# Side-chain swaps in a minibinder against a Chloroflexota PHP domain protein

This site on a PHP domain-containing protein from Chloroflexota mixes greasy side chains with charged and polar ones, spread over loops and helices. A binder has to cover the hydrophobic surface while giving any polar group it buries a replacement for the water it loses.

Target sequence: MDLHVHTTYSDGSCEPVAVVEKAIELGIDHLGIADHYSNLEQYSIASAARLNEYITELTRLKQLYQAKIHLWIGLETSILNSLPYSQLNRLDFVLFEDIETDPRLDYFISQVKPHLRVPVGIAHAQIILLENSFFRLKKEGIFIELNTHYPDRYRSNWARSTWQKLAAREIRISVASDAHDINRVGDTADAVEFVRETNLPLTFWLP

Starting binder, 76 residues: GAESLRELFKQALAAIKAWRDDPSPETRRELEEKLRKFKDAPPQQKEVLKVFALELMTPEQKAEAERIIREVLGEQ

Folding the sequences together gives this model.
């Protein structure tokens, strides 16, 4: 699986169809496209109208390629944005960046997550957040991303100790490359190896 | 067009942290100026600014910072 890949809808170098076809060529079973949504930054999906176009195109590709790959329609965003919840609830999942501290997690759980009816996860989570909050993350059903663009978030000694505690608690995990170019699509082998080394529960959980 | 909401957010956050680290008339004036530029932000972004700004403050720093933010942004 690779549940976090960017396209030309944000800051990736390839159109969605090229990313999907590359994933099929590599034998990837589950692909998640999760472009940036931001009404604050360049090279992002910046409006509800553009987000509707994104959802429509990825839905078409999901149906077109359904015999060859499972395509999951995701988005990467931040609590900093004005969030279009009706469109977000049409996605398969939403990743949140910038939830790096307990106060930010508190705000997310109380003010943002209640408006979301789809799976939500923390992109490339900081070790200190995981260490302090893994019980609460499990209770809320928030999934945690193993992201091969940020190997220090799971391969350092401190990170490894923290992730082993998560394995004992059966927290939902995703595996991702954070690919922005075609050559990194499916570059998840190091994360898969880490899952084996630590006995993390990598059961597919998207509906 | 004008400075983006993210740029205004970053400027306000940096000014709050500078005031936290060195509370002086100069840092206070800079903070108030940056907050005024953020005044028309949606209420959610103003609340998120408080979350990011206050997370590493002592209770006394938080109370004073919240007072300044409320005065300049016109929130309750």
């Amino acid at each position: 699986m690779d549940l976090h890949v960017h396209t030309t809808y944000s800051d990736g170098s390839c159109e969605p169809v090229a990313v999907v076809e590359k994933a099929i060529e590599l034998g990837i079973d589950h692909l998640g496209i999760a472009d940036h949504y931001s009404n604050l930054e360049q090279y992002s999906i910046a409006s509800a109208a553009r987000l509707n176009e994104y959802i429509t195109e990825l839905t078409r590709l999901k149906q077109l390629y359904q015999a060859k790959i499972h395509l999951w329609i995701g988005l990467e965003t931040s609590i900093l944005n004005s969030l279009p919840y009706s469109q977000l609830n049409r996605l398969d999942f939403v990743l949140f960046e910038d939830i790096e501290t307990d106060p930010r997690l508190d705000y997310f759980i109380s003010q943002v997550k209640p408006h979301l009816r789809v799976p939500v996860g923390i992109a490339h989570a900081q070790i200190i957040l995981l260490e302090n909050s893994f019980f609460r993350l499990k209770k809320e059903g928030i999934f945690i991303e193993l992201n091969t663009h940020y190997p220090d978030r799971y391969r350092s000694n401190w990170a490894r100790s923290t992730w082993q505690k998560l394995a004992a608690r059966e927290i939902r995990i995703s595996v991702a490359s954070d690919a922005h170019d075609i050559n990194r699509v499916g570059d998840t082998a190091d994360a898969v190896e880490f899952v084996r080394e630590t006995n993390l529960p990598l059961t597919f959980w998207l509906p | 067009g004008a400075e983006s909401l993210r740029e205004l957010f970053k400027q306000a956050l940096a000014a709050i942290k500078a005031w936290r680290d060195d509370p002086s008339p100069e840092t206070r004036r800079e903070l108030e100026e940056k907050l005024r530029k953020f005044k028309d932000a949606p209420p959610q972004q103003k609340e998120v600014l408080k979350v990011f700004a206050l997370e590493l403050m002592t209770p006394e720093q938080k109370a004073e910072a919240e007072r300044i933010i409320r005065e300049v942004l016109g929130e309750q």

All structures and outcomes here are predictions, with no affinity measurements behind them.

At the start, binder helix 1 sets Leu5 and Arg6 against target Leu40 and Phe9 against target Leu80, while Arg6 forms a salt bridge with target Glu41. On binder helix 3, Glu47, Val48, Val51 and Phe52 cover a surface made of target Ile79, Leu80, Pro103, Arg104 and Tyr107, flanked by polar contacts from binder Gln45 and Glu55.

Every swap is in the binder. Each candidate is built from and compared with the parent, the best design up to that point.

## Ser4Arg

With Ser4Arg, predicted affinity falls. Binder Ser4, in the loop before helix 1, only grazes target Leu40, and the arginine finds no lasting partner. So small a change in contacts does not explain the loss. The starting design remains the parent.

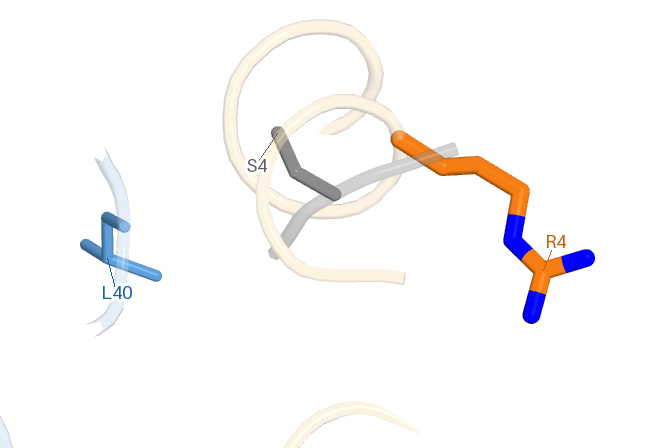
Ser4Arg near target Leu40, with the old side chain gray, the new one orange and the target blue. Only one of the repeated predictions is pictured each time, with dashes for its possible hydrogen bonds; the discussion ignores those that don't recur across predictions.

## Leu5Val, Arg6His, Val51Glu and Glu55Asn

Predicted affinity falls sharply under these swaps, and the binder can no longer be placed reliably. They remove the parent's salt bridges to target Glu41 and Arg104, shorten a side chain resting on target Leu40, and put a charge where valine meets target Pro103 and Tyr107. Any of these could contribute, and none is kept.

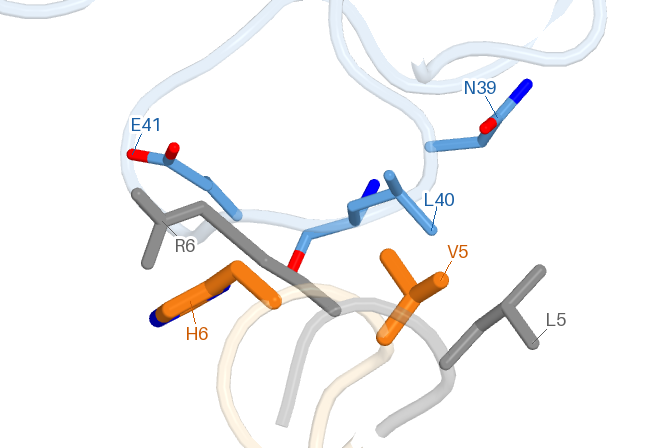
Arg6His and Leu5Val overlaid on the parent's pose, beside target Asn39, Leu40 and Glu41.

## Glu47Gln

Glu47Gln leaves predicted affinity about level. The glutamate lies against target Tyr107, while the similarly sized, neutral glutamine touches that ring more lightly. The negative charge therefore seems dispensable here. The parent is unchanged.

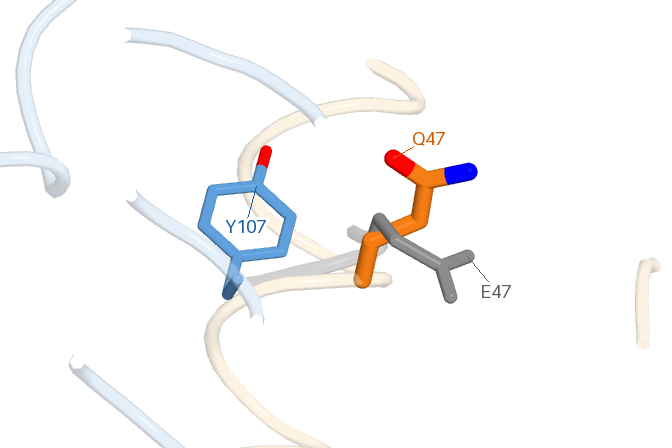
Glu47Gln beside target Tyr107.

## Glu47Gln, Val48Ala and Phe52Tyr

When Val48Ala and Phe52Tyr join Glu47Gln, predicted affinity falls, and the candidate is set aside. In the parent, binder Val48 and Phe52 both press against target Ile79 and Leu80. Alanine offers this patch less hydrophobic surface, and tyrosine adds a hydroxyl that needs a partner. The modelled placement is too uncertain to show what either does.

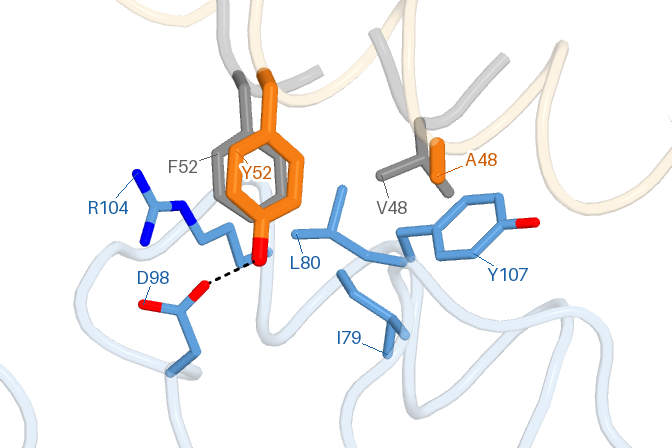
Phe52Tyr and Val48Ala with target Ile79, Leu80, Asp98, Arg104 and Tyr107.

## Ala12Val, Glu32Leu, Val48Ala and Phe52Val

This combination brings a large fall in predicted affinity and yields no dependable complex. Binder Ala12 and Glu32 have no stable target contacts in the parent, so the simplest inference is that shrinking positions 48 and 52 together uncovers target Ile79 and Leu80. An effect on the binder's fold is also possible. The parent stands.

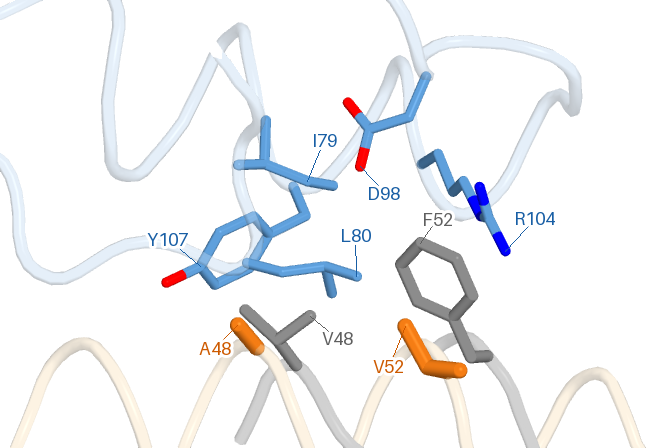
Val48Ala and Phe52Val facing target Ile79, Leu80, Arg104 and Tyr107.

## Arg6Met, Glu47Gln and Phe52Tyr

With Arg6Met, Glu47Gln and Phe52Tyr, predicted affinity rises, and this candidate becomes the parent. Binder Tyr52 keeps the phenylalanine's contacts with target Ile79, Leu80 and Arg104 and adds a hydrogen bond to target Asp98. Tyrosine suits such a boundary, offering a ring to the greasy side and a hydroxyl to the acidic one.

Binder Met6 gives up the salt bridge to target Glu41 and lies against target Leu40 and Leu80, while binder Gln47 stays on target Tyr107. The hydrogen bond and the added hydrophobic contact are both plausible gains, but their shares cannot be separated. The earlier candidate containing Glu47Gln and Phe52Tyr differs only in having Arg6 and Ala48, so at least one of those positions matters.

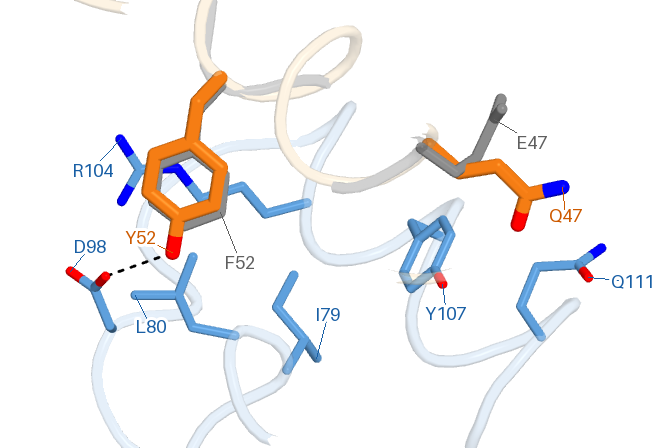
Phe52Tyr and Glu47Gln among target Ile79, Leu80, Asp98, Arg104 and Tyr107.

## Met6Ala, Tyr52Leu and Glu55Trp

Predicted affinity falls steeply from the new parent, and the binding mode becomes uncertain. Leucine cannot make the tyrosine's hydrogen bond to target Asp98, tryptophan cannot form a salt bridge with target Arg104, and alanine has little reach toward target Leu40 and Leu80. The loss may involve both binding helices, and the swaps are dropped.

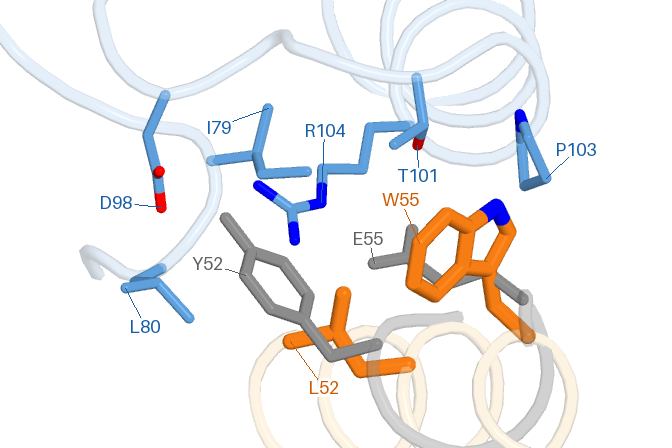
Tyr52Leu and Glu55Trp overlaid on the parent's pose, near target Leu80, Asp98, Thr101 and Arg104.

## Gln44Leu, Gln45Lys, Gln47Glu and Glu55Ile

These helix 3 swaps make predicted affinity fall far below the parent's, and they are not kept. In the parent, binder Gln45 hydrogen-bonds to the backbone of target Leu80, and binder Glu55 hydrogen-bonds to target Thr101 while pairing with Arg104. Isoleucine can do neither of the glutamate's jobs, although without a trustworthy structure it is only one suspect.

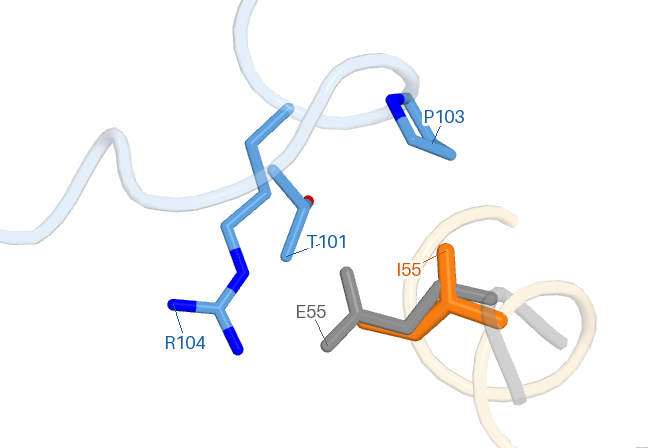
Glu55Ile overlaid on the parent's pose, with target Thr101, Pro103 and Arg104.

## Met6Ile, Pro42Gln, Val48Met and Glu55Gln

The result is a large fall in predicted affinity, with no settled placement on the target. Glutamine preserves the shape of binder Glu55 but lacks the charge that complements target Arg104. The longer methionine at binder position 48 might also crowd target Ile79, Leu80 and Tyr107. Neither effect is isolated, and the parent stays.

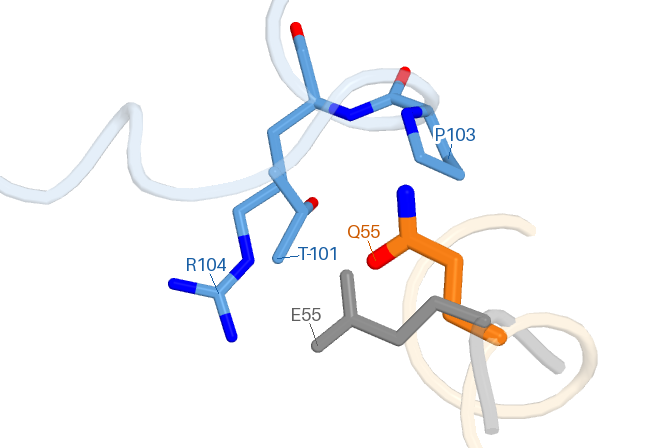
Glu55Gln superimposed on the parent's pose, beside target Thr101, Pro103 and Arg104.

## Ile16Ala

Ile16Ala makes predicted affinity rise and is carried forward. Neither residue at this helix 1 position holds a steady contact with the target, so the interface contacts do not explain the gain. A smaller, helix-friendly side chain may change how the binder's helices settle together, but that is conjecture.

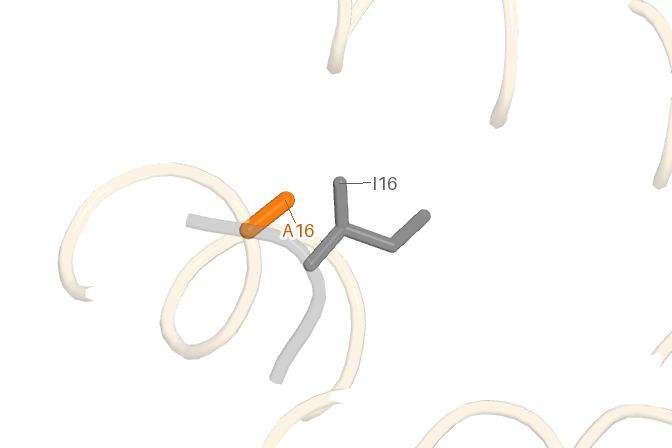
Ile16Ala, with no target residue close enough to be drawn.

## Glu55Tyr

With Glu55Tyr alone, predicted affinity falls sharply, and the parent keeps its glutamate. That side chain lies along target Thr101 and Pro103, hydrogen-bonding to the threonine and pairing with Arg104. The tyrosine variant cannot be positioned with any certainty. A bulky neutral ring appears to be a poor substitute for the carboxylate, even with a hydroxyl attached.

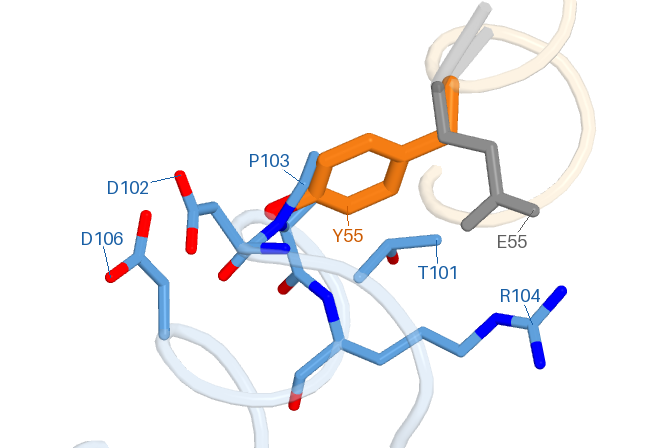
Glu55Tyr overlaid on the parent's pose, near target Thr101, Asp102, Pro103, Arg104 and Asp106.

## Gln47Phe

Predicted affinity falls a long way with Gln47Phe, which is discarded. In the current parent, binder Gln47 just brushes target Tyr107. Phenylalanine makes fuller contact with that ring, but binder Val51 loses its own contact with it. The new ring may displace a more useful neighbor, so closer packing at one position need not help the whole interface.

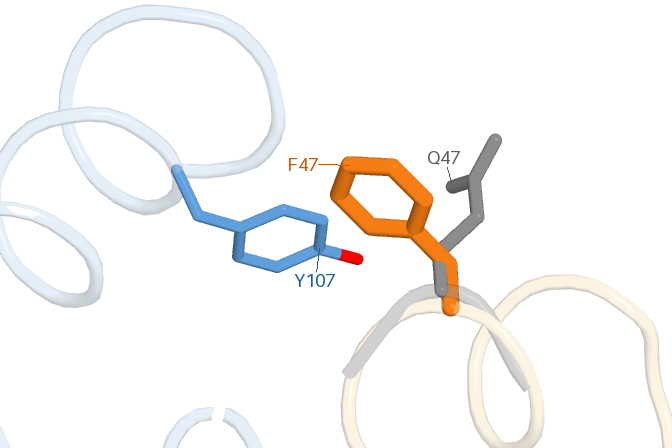
Gln47Phe next to target Tyr107.

## Glu55Ser

Glu55Ser produces a steep fall in predicted affinity and leaves the complex poorly defined. Serine is small, so excess bulk cannot account for both this result and the tyrosine one. Both swaps remove a carboxylate that reaches target Thr101 and Arg104, which is the likelier shared cause. Binder Glu55 stays.

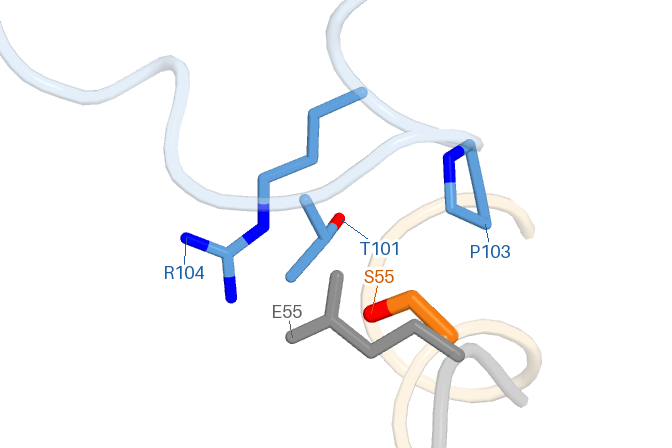
Glu55Ser with target Thr101, Pro103 and Arg104.

## Met6Leu, Gln45Tyr and Tyr52Lys

Under these swaps predicted affinity falls heavily, and no reliable binding mode emerges. Lysine puts a positive charge where the ring of binder Tyr52 meets target Ile79, Leu80 and Arg104, a probable mismatch despite the nearby target Asp98. Gln45Tyr also removes the amide that bonds to the target backbone. The causes remain entangled, and the parent is retained.

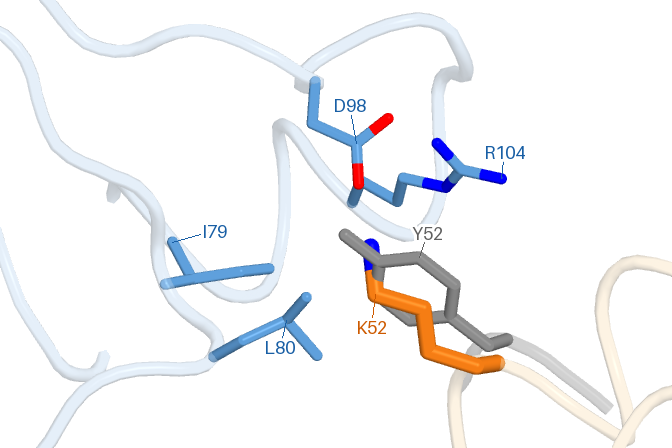
Tyr52Lys overlaid on the parent's pose, among target Ile79, Leu80, Asp98 and Arg104.

## Met6Arg, Gln44Glu, Val48Ala and Tyr52Phe

Predicted affinity falls markedly, so this candidate goes no further. Binder positions 6 and 52 revert to their starting residues, removing the hydroxyl that bonds to target Asp98, while position 48 shrinks and position 44 gains a charge. The new contacts are too uncertain to apportion the loss.

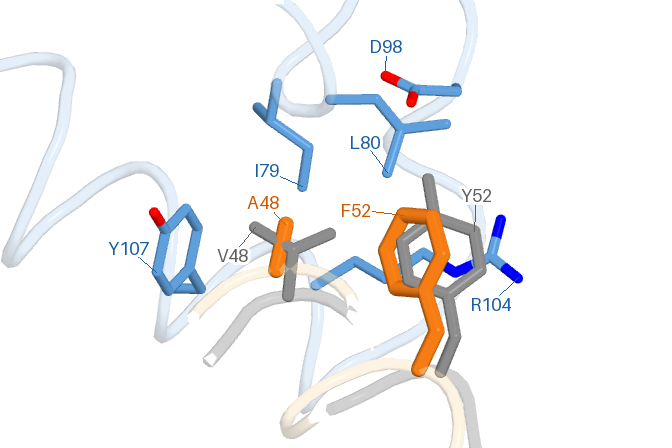
Tyr52Phe and Val48Ala beside target Ile79, Leu80, Asp98, Arg104 and Tyr107.

## Val48Ala

On its own, Val48Ala causes a large fall in predicted affinity, and the parent keeps valine. Valine touches target Ile79, Leu80 and Tyr107, whereas alanine reaches only Leu80. Farther along the helix, binder Glu55 loses its packing against target Thr101 and Pro103, and a new backbone hydrogen bond from binder Gln44 to target Tyr107 does not compensate. In this parent, the valine seems to help seat helix 3 as a whole.

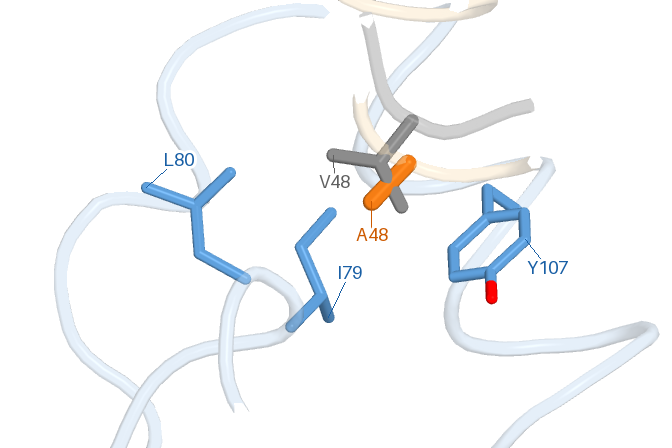
Val48Ala facing target Ile79, Leu80 and Tyr107.

## Phe9Leu, Val51Leu and Glu55Asp

These swaps are chemically conservative, yet predicted affinity falls sharply. Binder Asp55 retains the hydrogen bond to target Thr101 and the salt bridge to Arg104, but no longer rests on Pro103. Binder Leu51 loses contact with target Arg104, and binder Leu9 only skims target Leu80. Preserving the polar links is apparently not enough when the surrounding fit loosens. None of the swaps is adopted.

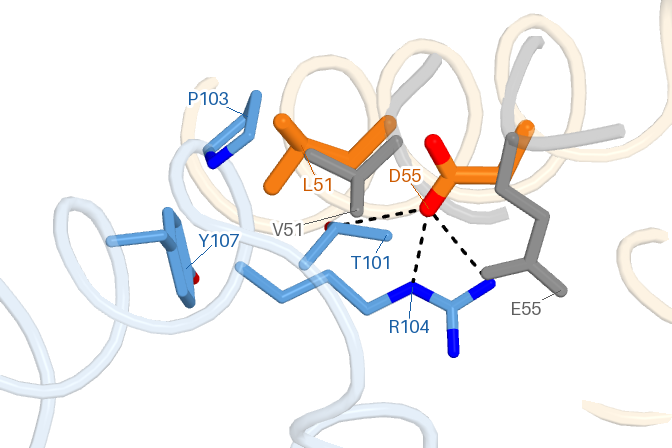
Glu55Asp and Val51Leu, with the parent overlaid on the new pose, near target Thr101, Pro103, Arg104 and Tyr107.

## Ser4Thr, Pro42Asp, Val48Ala and Leu49Ile

Predicted affinity rises with this combination, and all four swaps are carried forward. Binder loop positions that had no steady partner now engage: Thr4 lies against target Gln42, and Asp42 hydrogen-bonds to target Ser82. Binder Ala48 contacts target Leu80 and Tyr107 but loses Ile79, while binder Ile49 lightly touches target Leu80.

Unchanged residues gain contacts too. Binder Leu5 and Met6 form backbone-to-backbone hydrogen bonds with target Leu40, and binder Gln44 hydrogen-bonds to target Tyr85. Since Val48Ala alone is so costly in the same parent, its companions presumably allow a slightly different seating that accommodates alanine. No single one can be credited.

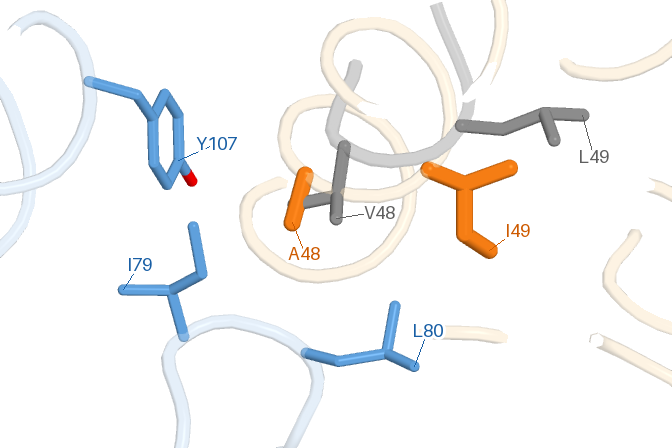
Val48Ala and Leu49Ile with target Ile79, Leu80 and Tyr107.

## The resulting design

The best design overall is this last candidate, whose predicted affinity is far above that of the start and whose interface is modelled with confidence. It carries Ser4Thr, Arg6Met, Ile16Ala, Pro42Asp, Glu47Gln, Val48Ala, Leu49Ile and Phe52Tyr.

Final sequence: GAETLMELFKQALAAAKAWRDDPSPETRRELEEKLRKFKDADPQQKQAIKVYALELMTPEQKAEAERIIREVLGEQ

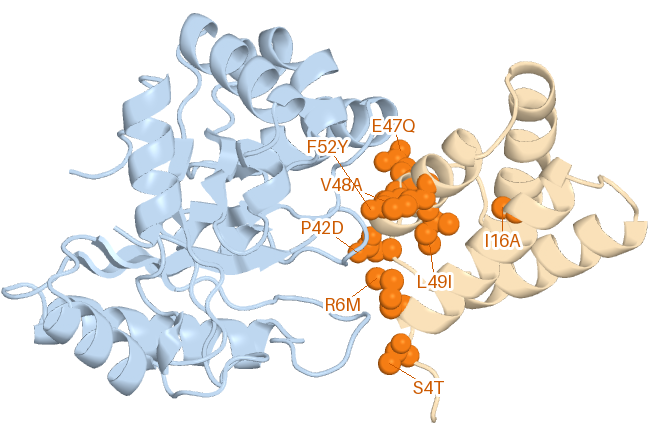
The final complex, with the target pale blue, the binder pale orange and side chains that differ from the start as orange spheres.

## What this target wants from a binder

The predictions favor a closely fitted hydrophobic center with polar anchors around it, carried mainly by binder helix 3. The clearest preference is glutamate at binder position 55, facing target Thr101 and Arg104. Every candidate that replaces it fares far worse, though only tyrosine and serine are tested alone. Tyrosine is favored at binder position 52, where it spans target Ile79, Leu80 and Asp98, but that evidence comes from combined swaps.

Near target Tyr107, the favored design has compact Val51 and polar Gln47, and phenylalanine at position 47 is best avoided. Binder position 48 depends on context: valine is preferred to alanine as a single change, and alanine succeeds only alongside Thr4, Asp42 and Ile49.

On binder helix 1, the predictions favor hydrophobic Leu5, Met6 and Phe9 over target Leu40 and Leu80, with alanine at position 16 away from the interface. They disfavor arginine at position 4. At the rim, binder Asp42, Gln44 and Gln45 supply hydrogen bonds to target Ser82, Tyr85 and the Leu80 backbone, respectively. Any change of size in the middle of helix 3 deserves caution, because in these models it can cost contacts a turn or two away.